An isoleucine, set beside a glutamate on a helix near the N terminus of the Death-on-curing protein, marks the site addressed here with a nanobody (VHH). The site spans two helices and nearby loops, and mixes aliphatic side chains with charges of both signs. Every structure and every statement about binding below comes from computation, not measurement.

Target sequence: MSSWRWIRADLVYAVHEIQLARHGGLDGIRDKNAVESALARPEQLDAYGNPKPDTADLAAAYAYGFARNHGFSDGNKRTAWVIARVFLADNGLSLQFSEIDAIHTMESVANGSLEEKQLADWFRQRIV

Starting nanobody: QVQLQESGGGLVQPGGSLRLSCAASGFTFSTYLMSWVRQAPGEGREWVSYISPRGSVKYYADSVKGRFTIARDNVKNTLYLLMDSLKSDDTAVYYCARANFELVGGDRWSPLDVWGQGTQVTVSS

Co-folded model of the target and the binder:
């Protein structure tokens, strides 16, 4: 039985609204199933994964899923980053990183040059 | 200076109602997600409700859904929580909190970065 505080769908939509309000872009949900799939994957990984995922694996699953699944018309990358950060913070963890490094990393996830496992390693090295 | 100040708490009988207010100053209130968080004696903090900047997305904890209503007035820079059908389990200190869901923040970032001092709500017969 998992003890993690999981990200709720309502929070994802609220975060996305904030990203559009601050940065512009097309409003709307392109694919609700993609949003739900990105939410479900970390919980499925925790329930069935072998080896059992750590918090870095779960944060990466969130960020990778939202950055890659195109659930929103715009703002997927920024939403992905914030959701991963909220997951870590809600579970009592802090992240130490440079802004430029974080931006570059999330761009690499979005364009396909960084895989989910590599993103997990990136988080693992920066969780404090 | 960024500040949040709660008011409207008090003692109420079961089944009663209260309206909490949170006055915000020192930041552009209309661009932030705002939250109500409560803490009962001896318990952790519970995210009771939040509302997106334009009010298009609202969340309620299952324990309060159907009884509590969150609202905001972006002209008056005020967040509200209307609490109806209050139960003894609703007894807690209620905090207004501002979300910080930006990429910026570095190593001391928290999703709720500004908190009020809280207002006590006590439901007892």

Numbering is sequential along each chain and follows no antibody scheme. Each design applies its substitutions to the incumbent, the best binder so far. The first incumbent is the starting nanobody, which the calculation cannot place reliably on the target.

Design 1, p.Phe101Gly, outperforms the starting nanobody in silico. Removing this aromatic side chain from CDR3 gives a defined complex, in which Gly101 only grazes target Arg22. Since glycine offers so little contact, the gain may come from freeing the loop to adopt another shape. This design becomes the incumbent.

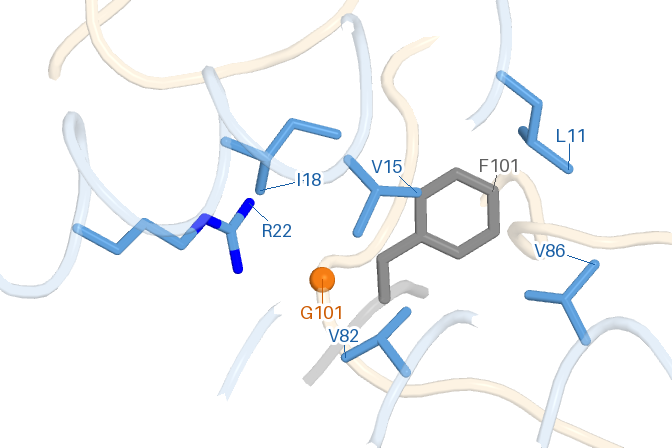
The p.Phe101Gly substitution, with the old side chain in gray, the new residue in orange and target residues including Ile18, Arg22 and Val86 in blue. The close-ups each come from a single predicted structure, whose polar contacts are dashed; some don't hold up in repeat predictions, and the text doesn't count them.

Design 2, p.Gly105Asp, is disfavored by the calculation. Gly105 in CDR3 lightly brushes target Ala89, whereas the aspartate brings a negative charge close to target Asp90. Salt bridges appear from binder Asp107 to target Arg5 and from binder Arg108 to target Asp90, but apparently do not make up for the repulsion or the loss of glycine's flexibility. Gly105 stays.

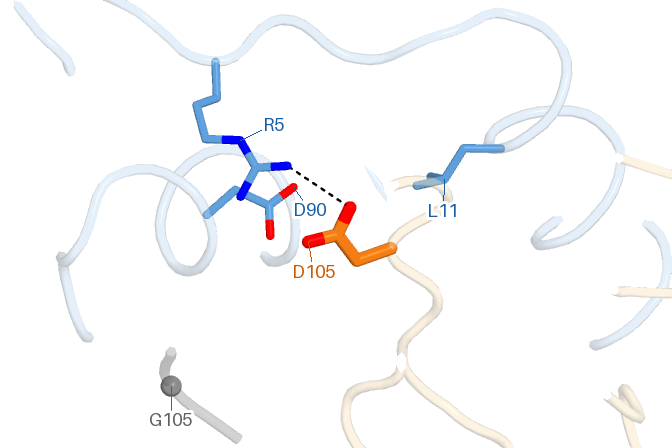
The p.Gly105Asp substitution with target Arg5, Leu11 and Asp90, the old binder laid onto the new pose.

Design 3, p.Tyr50Phe/p.Leu103Phe, underperforms the incumbent in silico. In CDR2, Tyr50 hydrogen-bonds to target Asp10 and rests against target Ala14; without the hydroxyl, Phe50 keeps no lasting contact. In CDR3, Leu103 lies against target Arg85, while Phe103 reaches a hydrophobic patch formed by target Val15, Ile18, Val82 and Val86. The CDR2 loss may outweigh that new packing, although the two effects cannot be separated. Neither substitution is kept.

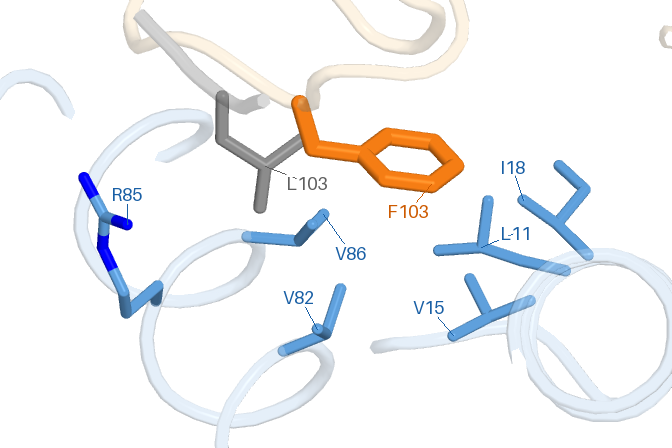
The p.Leu103Phe substitution with target Val15, Ile18, Val82, Arg85 and Val86.

Design 4, p.Pro111Val, leaves predicted stability about unchanged. Neither residue at this CDR3 position makes a persistent contact with the target. Binder Val104 gains packing against target Arg85 without evident benefit, and the incumbent stands.

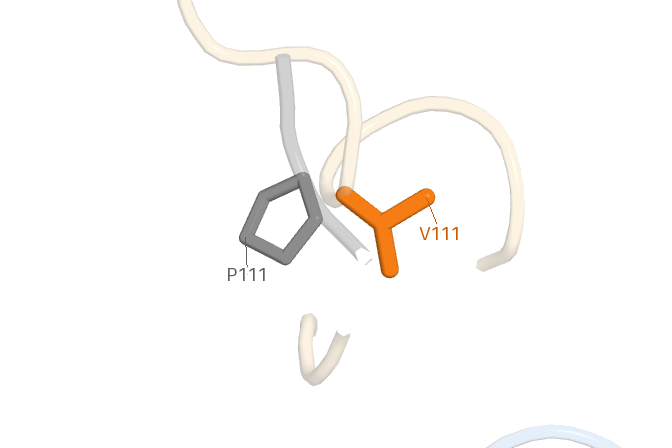
The p.Pro111Val substitution, with no target residue near enough to draw.

Design 5, p.Arg54Ser/p.Asp107Ala, is predicted to destabilize the complex severely. Arg54 in CDR2 forms salt bridges with target Glu17 and Asp27, and also lies against Glu17 and makes a backbone hydrogen bond to it. Asp107 in CDR3 merely skims target Ala89. The variant has no reliable placement and is dropped. A short, neutral serine could not pair with those two acids as arginine does, which is a plausible cause, but the loss of Asp107 may contribute too.

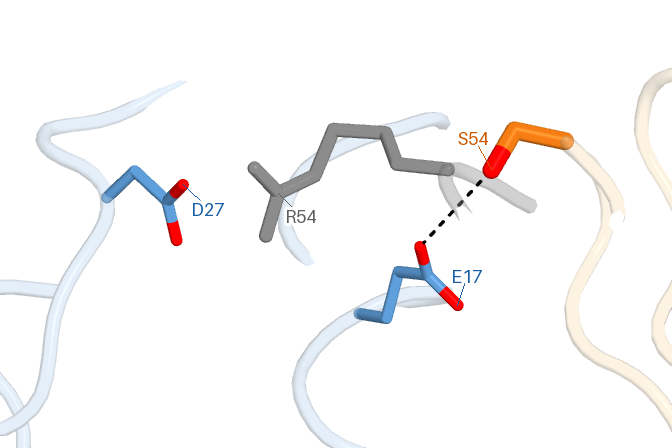
The p.Arg54Ser substitution with target Glu17 and Asp27.

Design 6, p.Gly101Phe/p.Leu103Arg, outperforms the incumbent in silico by a wide margin and replaces it. Where Gly101 hardly reaches target Arg22, the restored Phe101 covers target Val15, Ile18, Val82 and Val86, a good match between a large nonpolar ring and aliphatic side chains from both helices. Arg103 gives up the leucine's contact with target Arg85 and finds no steady partner. Binder Tyr50 and Tyr59 gain packing against target Leu11 and Asp10 respectively, and binder Val104 gains a backbone hydrogen bond to target Arg85, while binder Pro53 leaves target Ala21.

The new incumbent differs from the starting nanobody only by p.Leu103Arg, so Phe101 is not sufficient by itself, and the arginine accounts for the gain over the start. Its own contacts do not explain why. One possibility is that a charged residue at 103 prefers solvent and so helps the loop present Phe101 to the patch.

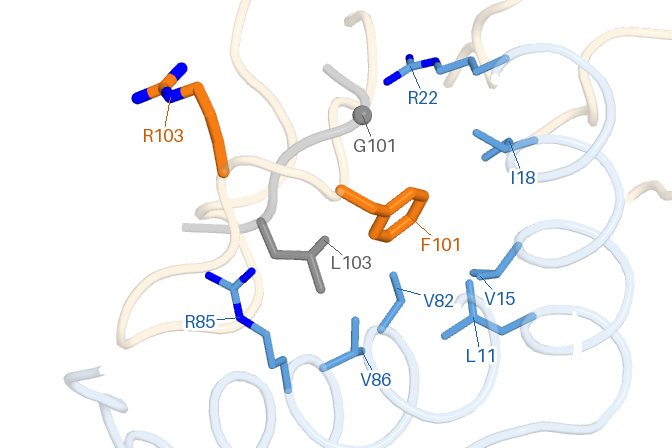
The p.Gly101Phe/p.Leu103Arg substitutions with target Val15, Ile18, Arg22, Val82, Arg85 and Val86.

Design 7, p.Gly105Asp on this new background, is strongly disfavored by the calculation. Gly105 sits at the edge of contact with target Ala89, Leu93 and Ser94, and Asp105 retains only a glancing contact with Ser94. So small a change in contacts does not explain the penalty. Aspartate fares poorly here on both backgrounds, which suggests that the loop needs glycine's small size or backbone freedom.

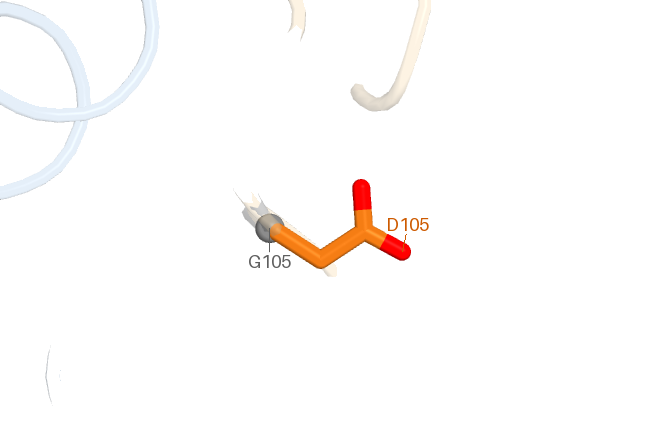
The p.Gly105Asp substitution, with no target residue close enough to show.

Design 8, p.Asn100Trp/p.Phe101Lys, underperforms heavily in silico. In the incumbent's CDR3, Asn100 just reaches target Arg22 and Phe101 covers the hydrophobic patch; the variant no longer docks in a dependable way. Placing a charged lysine against valines and an isoleucine is likely to be costly, though the bulky tryptophan may also disturb the loop. Both are discarded.

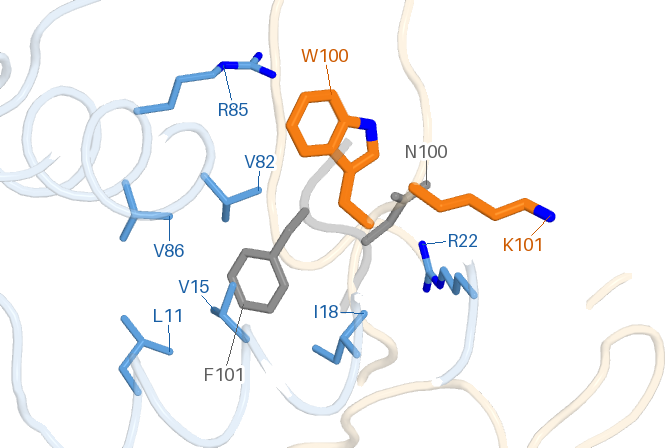
The p.Asn100Trp/p.Phe101Lys variant laid onto the earlier pose, with target Val15, Ile18, Arg22, Val82 and Val86.

Design 9, p.Tyr59Arg/p.Gly105Phe, is predicted to destabilize the complex greatly. Tyr59 in CDR2 lies against target Arg8 and Asp10, whereas Arg59 keeps only Arg8 and puts two positive charges together. Phe105 trades the glycine's light contacts for packing against target Trp81, Ala102, Ile103 and Met106, and the binder shifts. Binder Thr31 gains a hydrogen bond and binder Glu102 a salt bridge to target Arg22, and binder Arg103 pairs with target Glu99.

In exchange, binder Tyr50 loses its hydrogen bond to target Asp10, and binder Phe101 and Val104 lose packing against target Val86 and Arg85 respectively. The new contacts seem a poor replacement for the old arrangement, though neither substitution can be blamed alone. The incumbent remains.

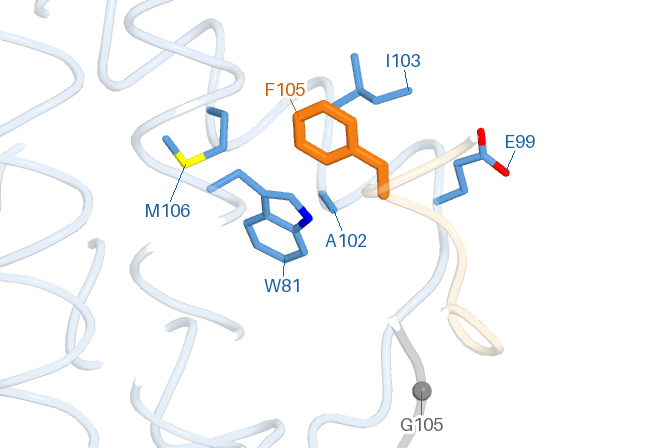
The p.Gly105Phe substitution with target Trp81, Glu99, Ala102, Ile103 and Met106, the old binder laid onto the new pose.

Design 10, p.Pro111Val on the current incumbent, is neither favored nor disfavored by the calculation. Position 111 again has no lasting target contact with either side chain. Binder Arg108 picks up packing against target Arg5 to no clear effect, and proline is retained.

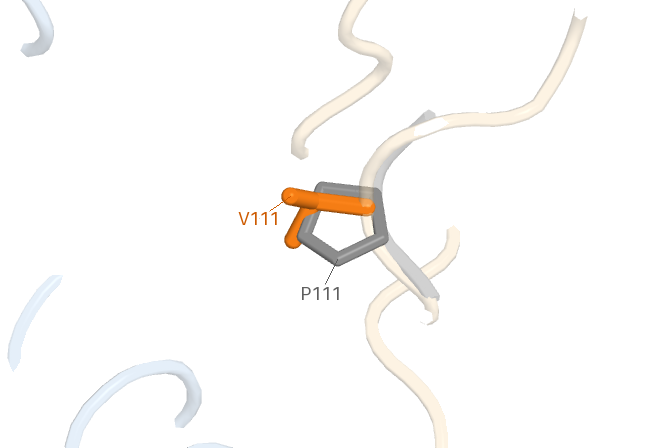
The p.Pro111Val substitution, with no target residue within drawing range.

Design 11, p.Thr31Ile, performs about level with the incumbent in silico. Thr31 in CDR1 brushes target Ile18, Ala21 and Arg22, and the larger, nonpolar isoleucine settles against Ala21. Binder Arg108 gains packing against target Arg5, while binder Tyr50 loses its hydrogen bond to target Asp10. These changes may cancel, or each may matter little. The substitution is not carried forward.

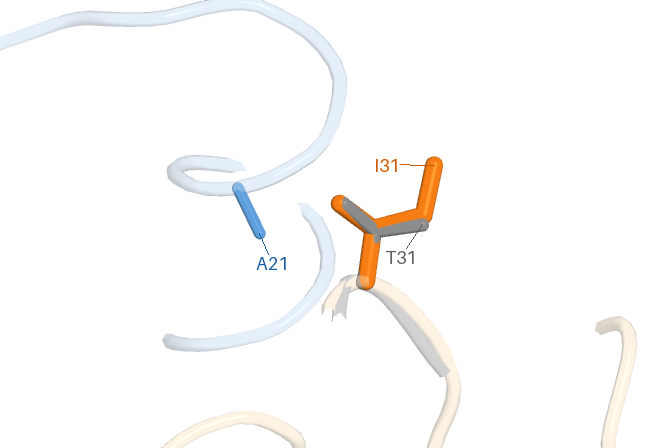
The p.Thr31Ile substitution with target Ala21.

Design 12, p.Tyr50His/p.Ser52Arg, is sharply disfavored by the calculation. In the incumbent's CDR2, Tyr50 hydrogen-bonds to target Asp10 and to the backbone of target Leu11, against which it also packs. Ser52 fits against target Ala14 and hydrogen-bonds to target Glu17. With both replaced, no convincing complex emerges. Histidine may be too short to reproduce the tyrosine's bonds, and arginine too large for the serine's space despite the nearby acids. Neither is adopted.

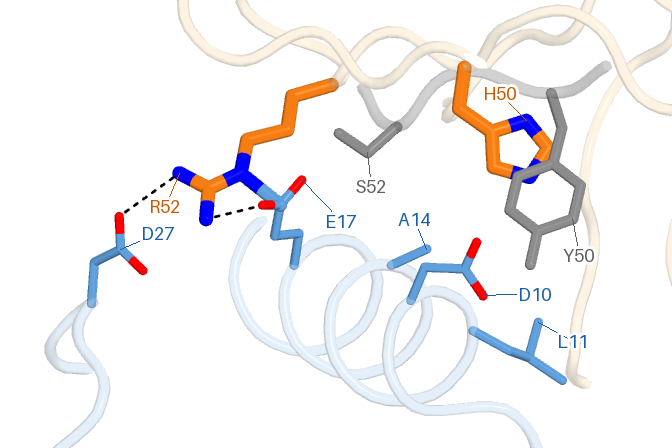
The p.Tyr50His/p.Ser52Arg substitutions with target Asp10, Leu11, Ala14, Glu17 and Asp27.

Design 13, p.Leu33Lys, is predicted to destabilize the complex substantially. Leu33 in CDR1 makes a nonpolar contact with target Ile18, the same isoleucine that binder Phe101 touches. With lysine there, the binder has no reliable placement, probably because the charged group would have to shed water beside a hydrophobic surface. Leucine stays.

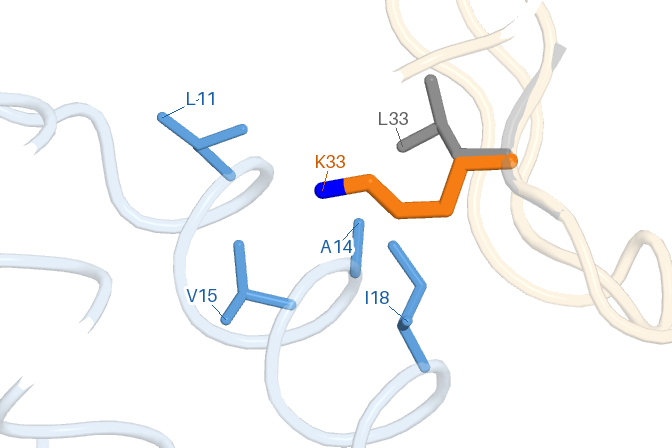
The p.Leu33Lys variant laid onto the earlier pose, with target Leu11, Ala14, Val15 and Ile18.

Design 14, p.Leu33Asp, underperforms the incumbent in silico by a large margin. The leucine that meets target Ile18 is again gone, and again the docking is uncertain. A long positive side chain and a short negative one both fail, suggesting that this position needs nonpolar packing and that the sign of the charge is not the issue.

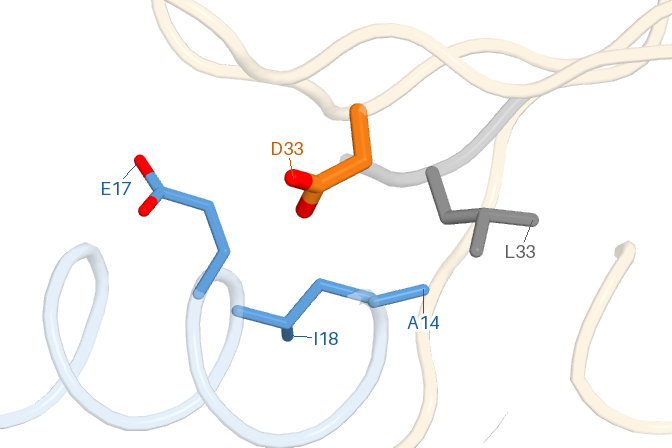
The p.Leu33Asp substitution with target Ala14, Glu17 and Ile18.

Design 15, p.Gly105Pro/p.Asp107Asn, is heavily disfavored by the calculation. Pro105 loses the glycine's faint contacts, while Asn107 exchanges a light touch on target Ala89 for a backbone hydrogen bond to target Ser94. The pose moves, and binder Glu102 gains a salt bridge to target Arg22. Binder Val104 comes off target Val86, and binder Arg108 escapes the like charge of target Arg5 but loses its backbone-to-backbone hydrogen bond with target Ala89. Either substitution could be reshaping CDR3, and both are set aside.

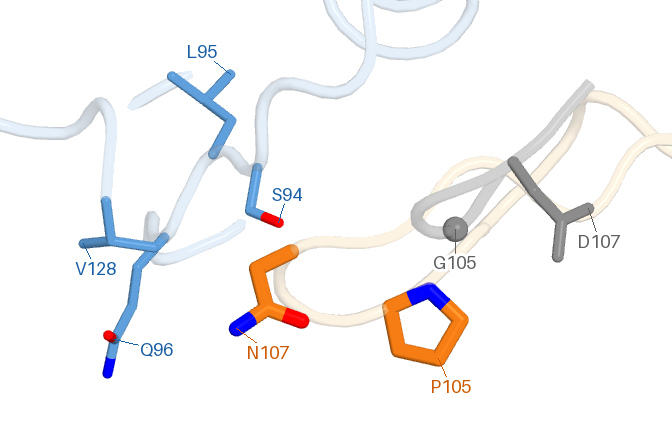
The p.Gly105Pro/p.Asp107Asn substitutions with target Ser94, Leu95, Gln96 and Val128, the old binder laid onto the new pose.

Design 16, p.Tyr32Glu/p.Gly106Leu, greatly underperforms in silico. Tyr32 in CDR1 rests against target Arg22, and Glu32 turns that contact into a salt bridge. Gly106 in CDR3 skims target Ala89, Gly92, Leu93 and Ser94, of which Leu106 grazes only Ser94. The salt bridge may be worth less than the aromatic packing, or leucine may strain the loop; the contacts do not settle which. The incumbent is unchanged.

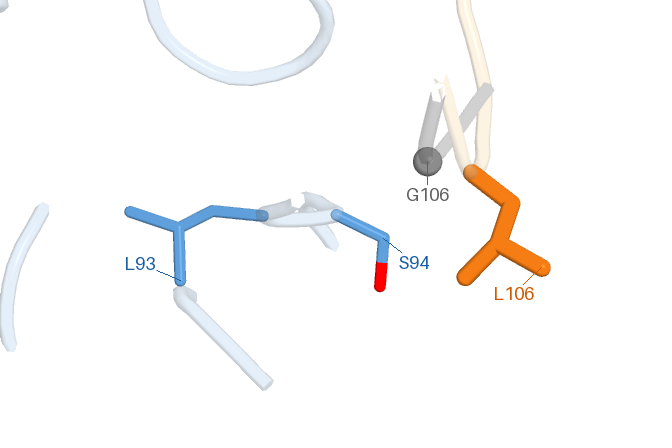
The p.Gly106Leu substitution with target Leu93 and Ser94.

Design 17, p.Asp107Ser, is predicted to destabilize the complex strongly. Asp107 has only a marginal contact with target Ala89, while Ser107 lies against target Gln96 in a shifted pose. Binder Trp109 moves onto target Arg85 and Val86, and binder Val104 leaves Val86. Binder Arg108 again parts from target Arg5 and loses its backbone bond with target Ala89. This single substitution shows that Asp107 matters to the prediction despite its slight contact, perhaps by maintaining the shape of CDR3. Aspartate is kept.

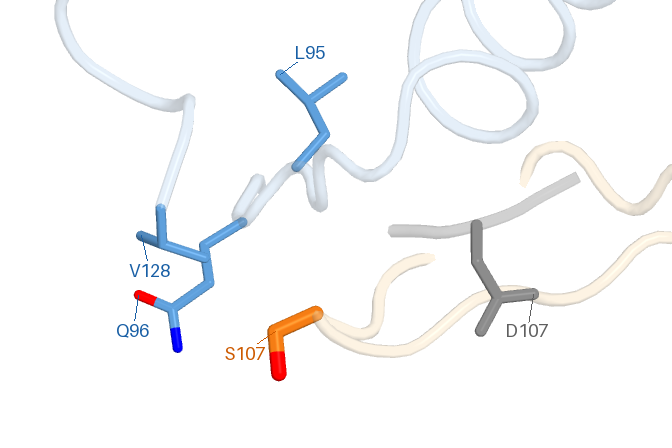
The p.Asp107Ser substitution with target Leu95, Gln96 and Val128, the old binder laid onto the new pose.

The best binder overall is design 6, whose one net substitution is p.Leu103Arg. It far outperforms the starting nanobody in silico and has a confidently predicted interface.

Its sequence: QVQLQESGGGLVQPGGSLRLSCAASGFTFSTYLMSWVRQAPGEGREWVSYISPRGSVKYYADSVKGRFTIARDNVKNTLYLLMDSLKSDDTAVYYCARANFERVGGDRWSPLDVWGQGTQVTVSS

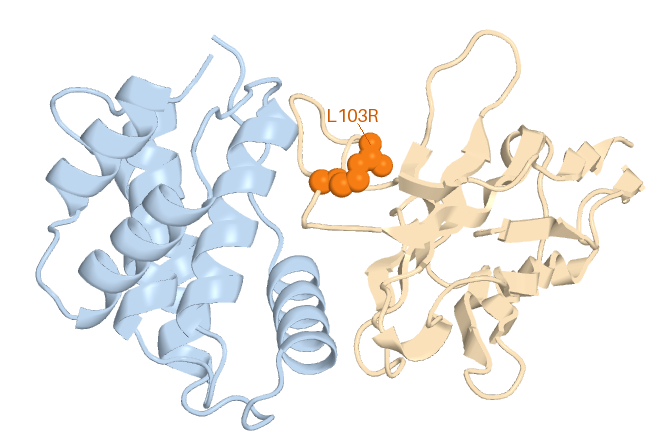
The whole final complex, with the target in pale blue, the binder in pale orange and the p.Leu103Arg side chain as orange spheres.

Against this target, the predictions favor a nonpolar center: binder Phe101 over target Val15, Ile18, Val82 and Val86, flanked by binder Leu33 on target Ile18 and binder Val104 on target Arg85 and Val86. That arrangement appears with arginine, and not with leucine, at binder position 103. In CDR2, the favored design has tyrosines at 50 and 59 beside target Asp10, a small hydrogen-bonding serine at 52 for target Glu17, and arginine at 54 facing target Glu17 and Asp27. It also keeps binder Tyr32 against target Arg22. The evidence for these five positions comes only from paired substitutions.

The predictions also favor keeping binder Gly105, Gly106 and Asp107, which hardly contact the target but appear to shape CDR3, although Gly106 is only tested in a pair. Binder positions 31 and 111 tolerate isoleucine and valine respectively, without benefit. The changes to avoid are charges in the nonpolar center, bulky, rigid or acidic replacements in the glycine pair, and new peripheral contacts that come at the price of shifting the pose.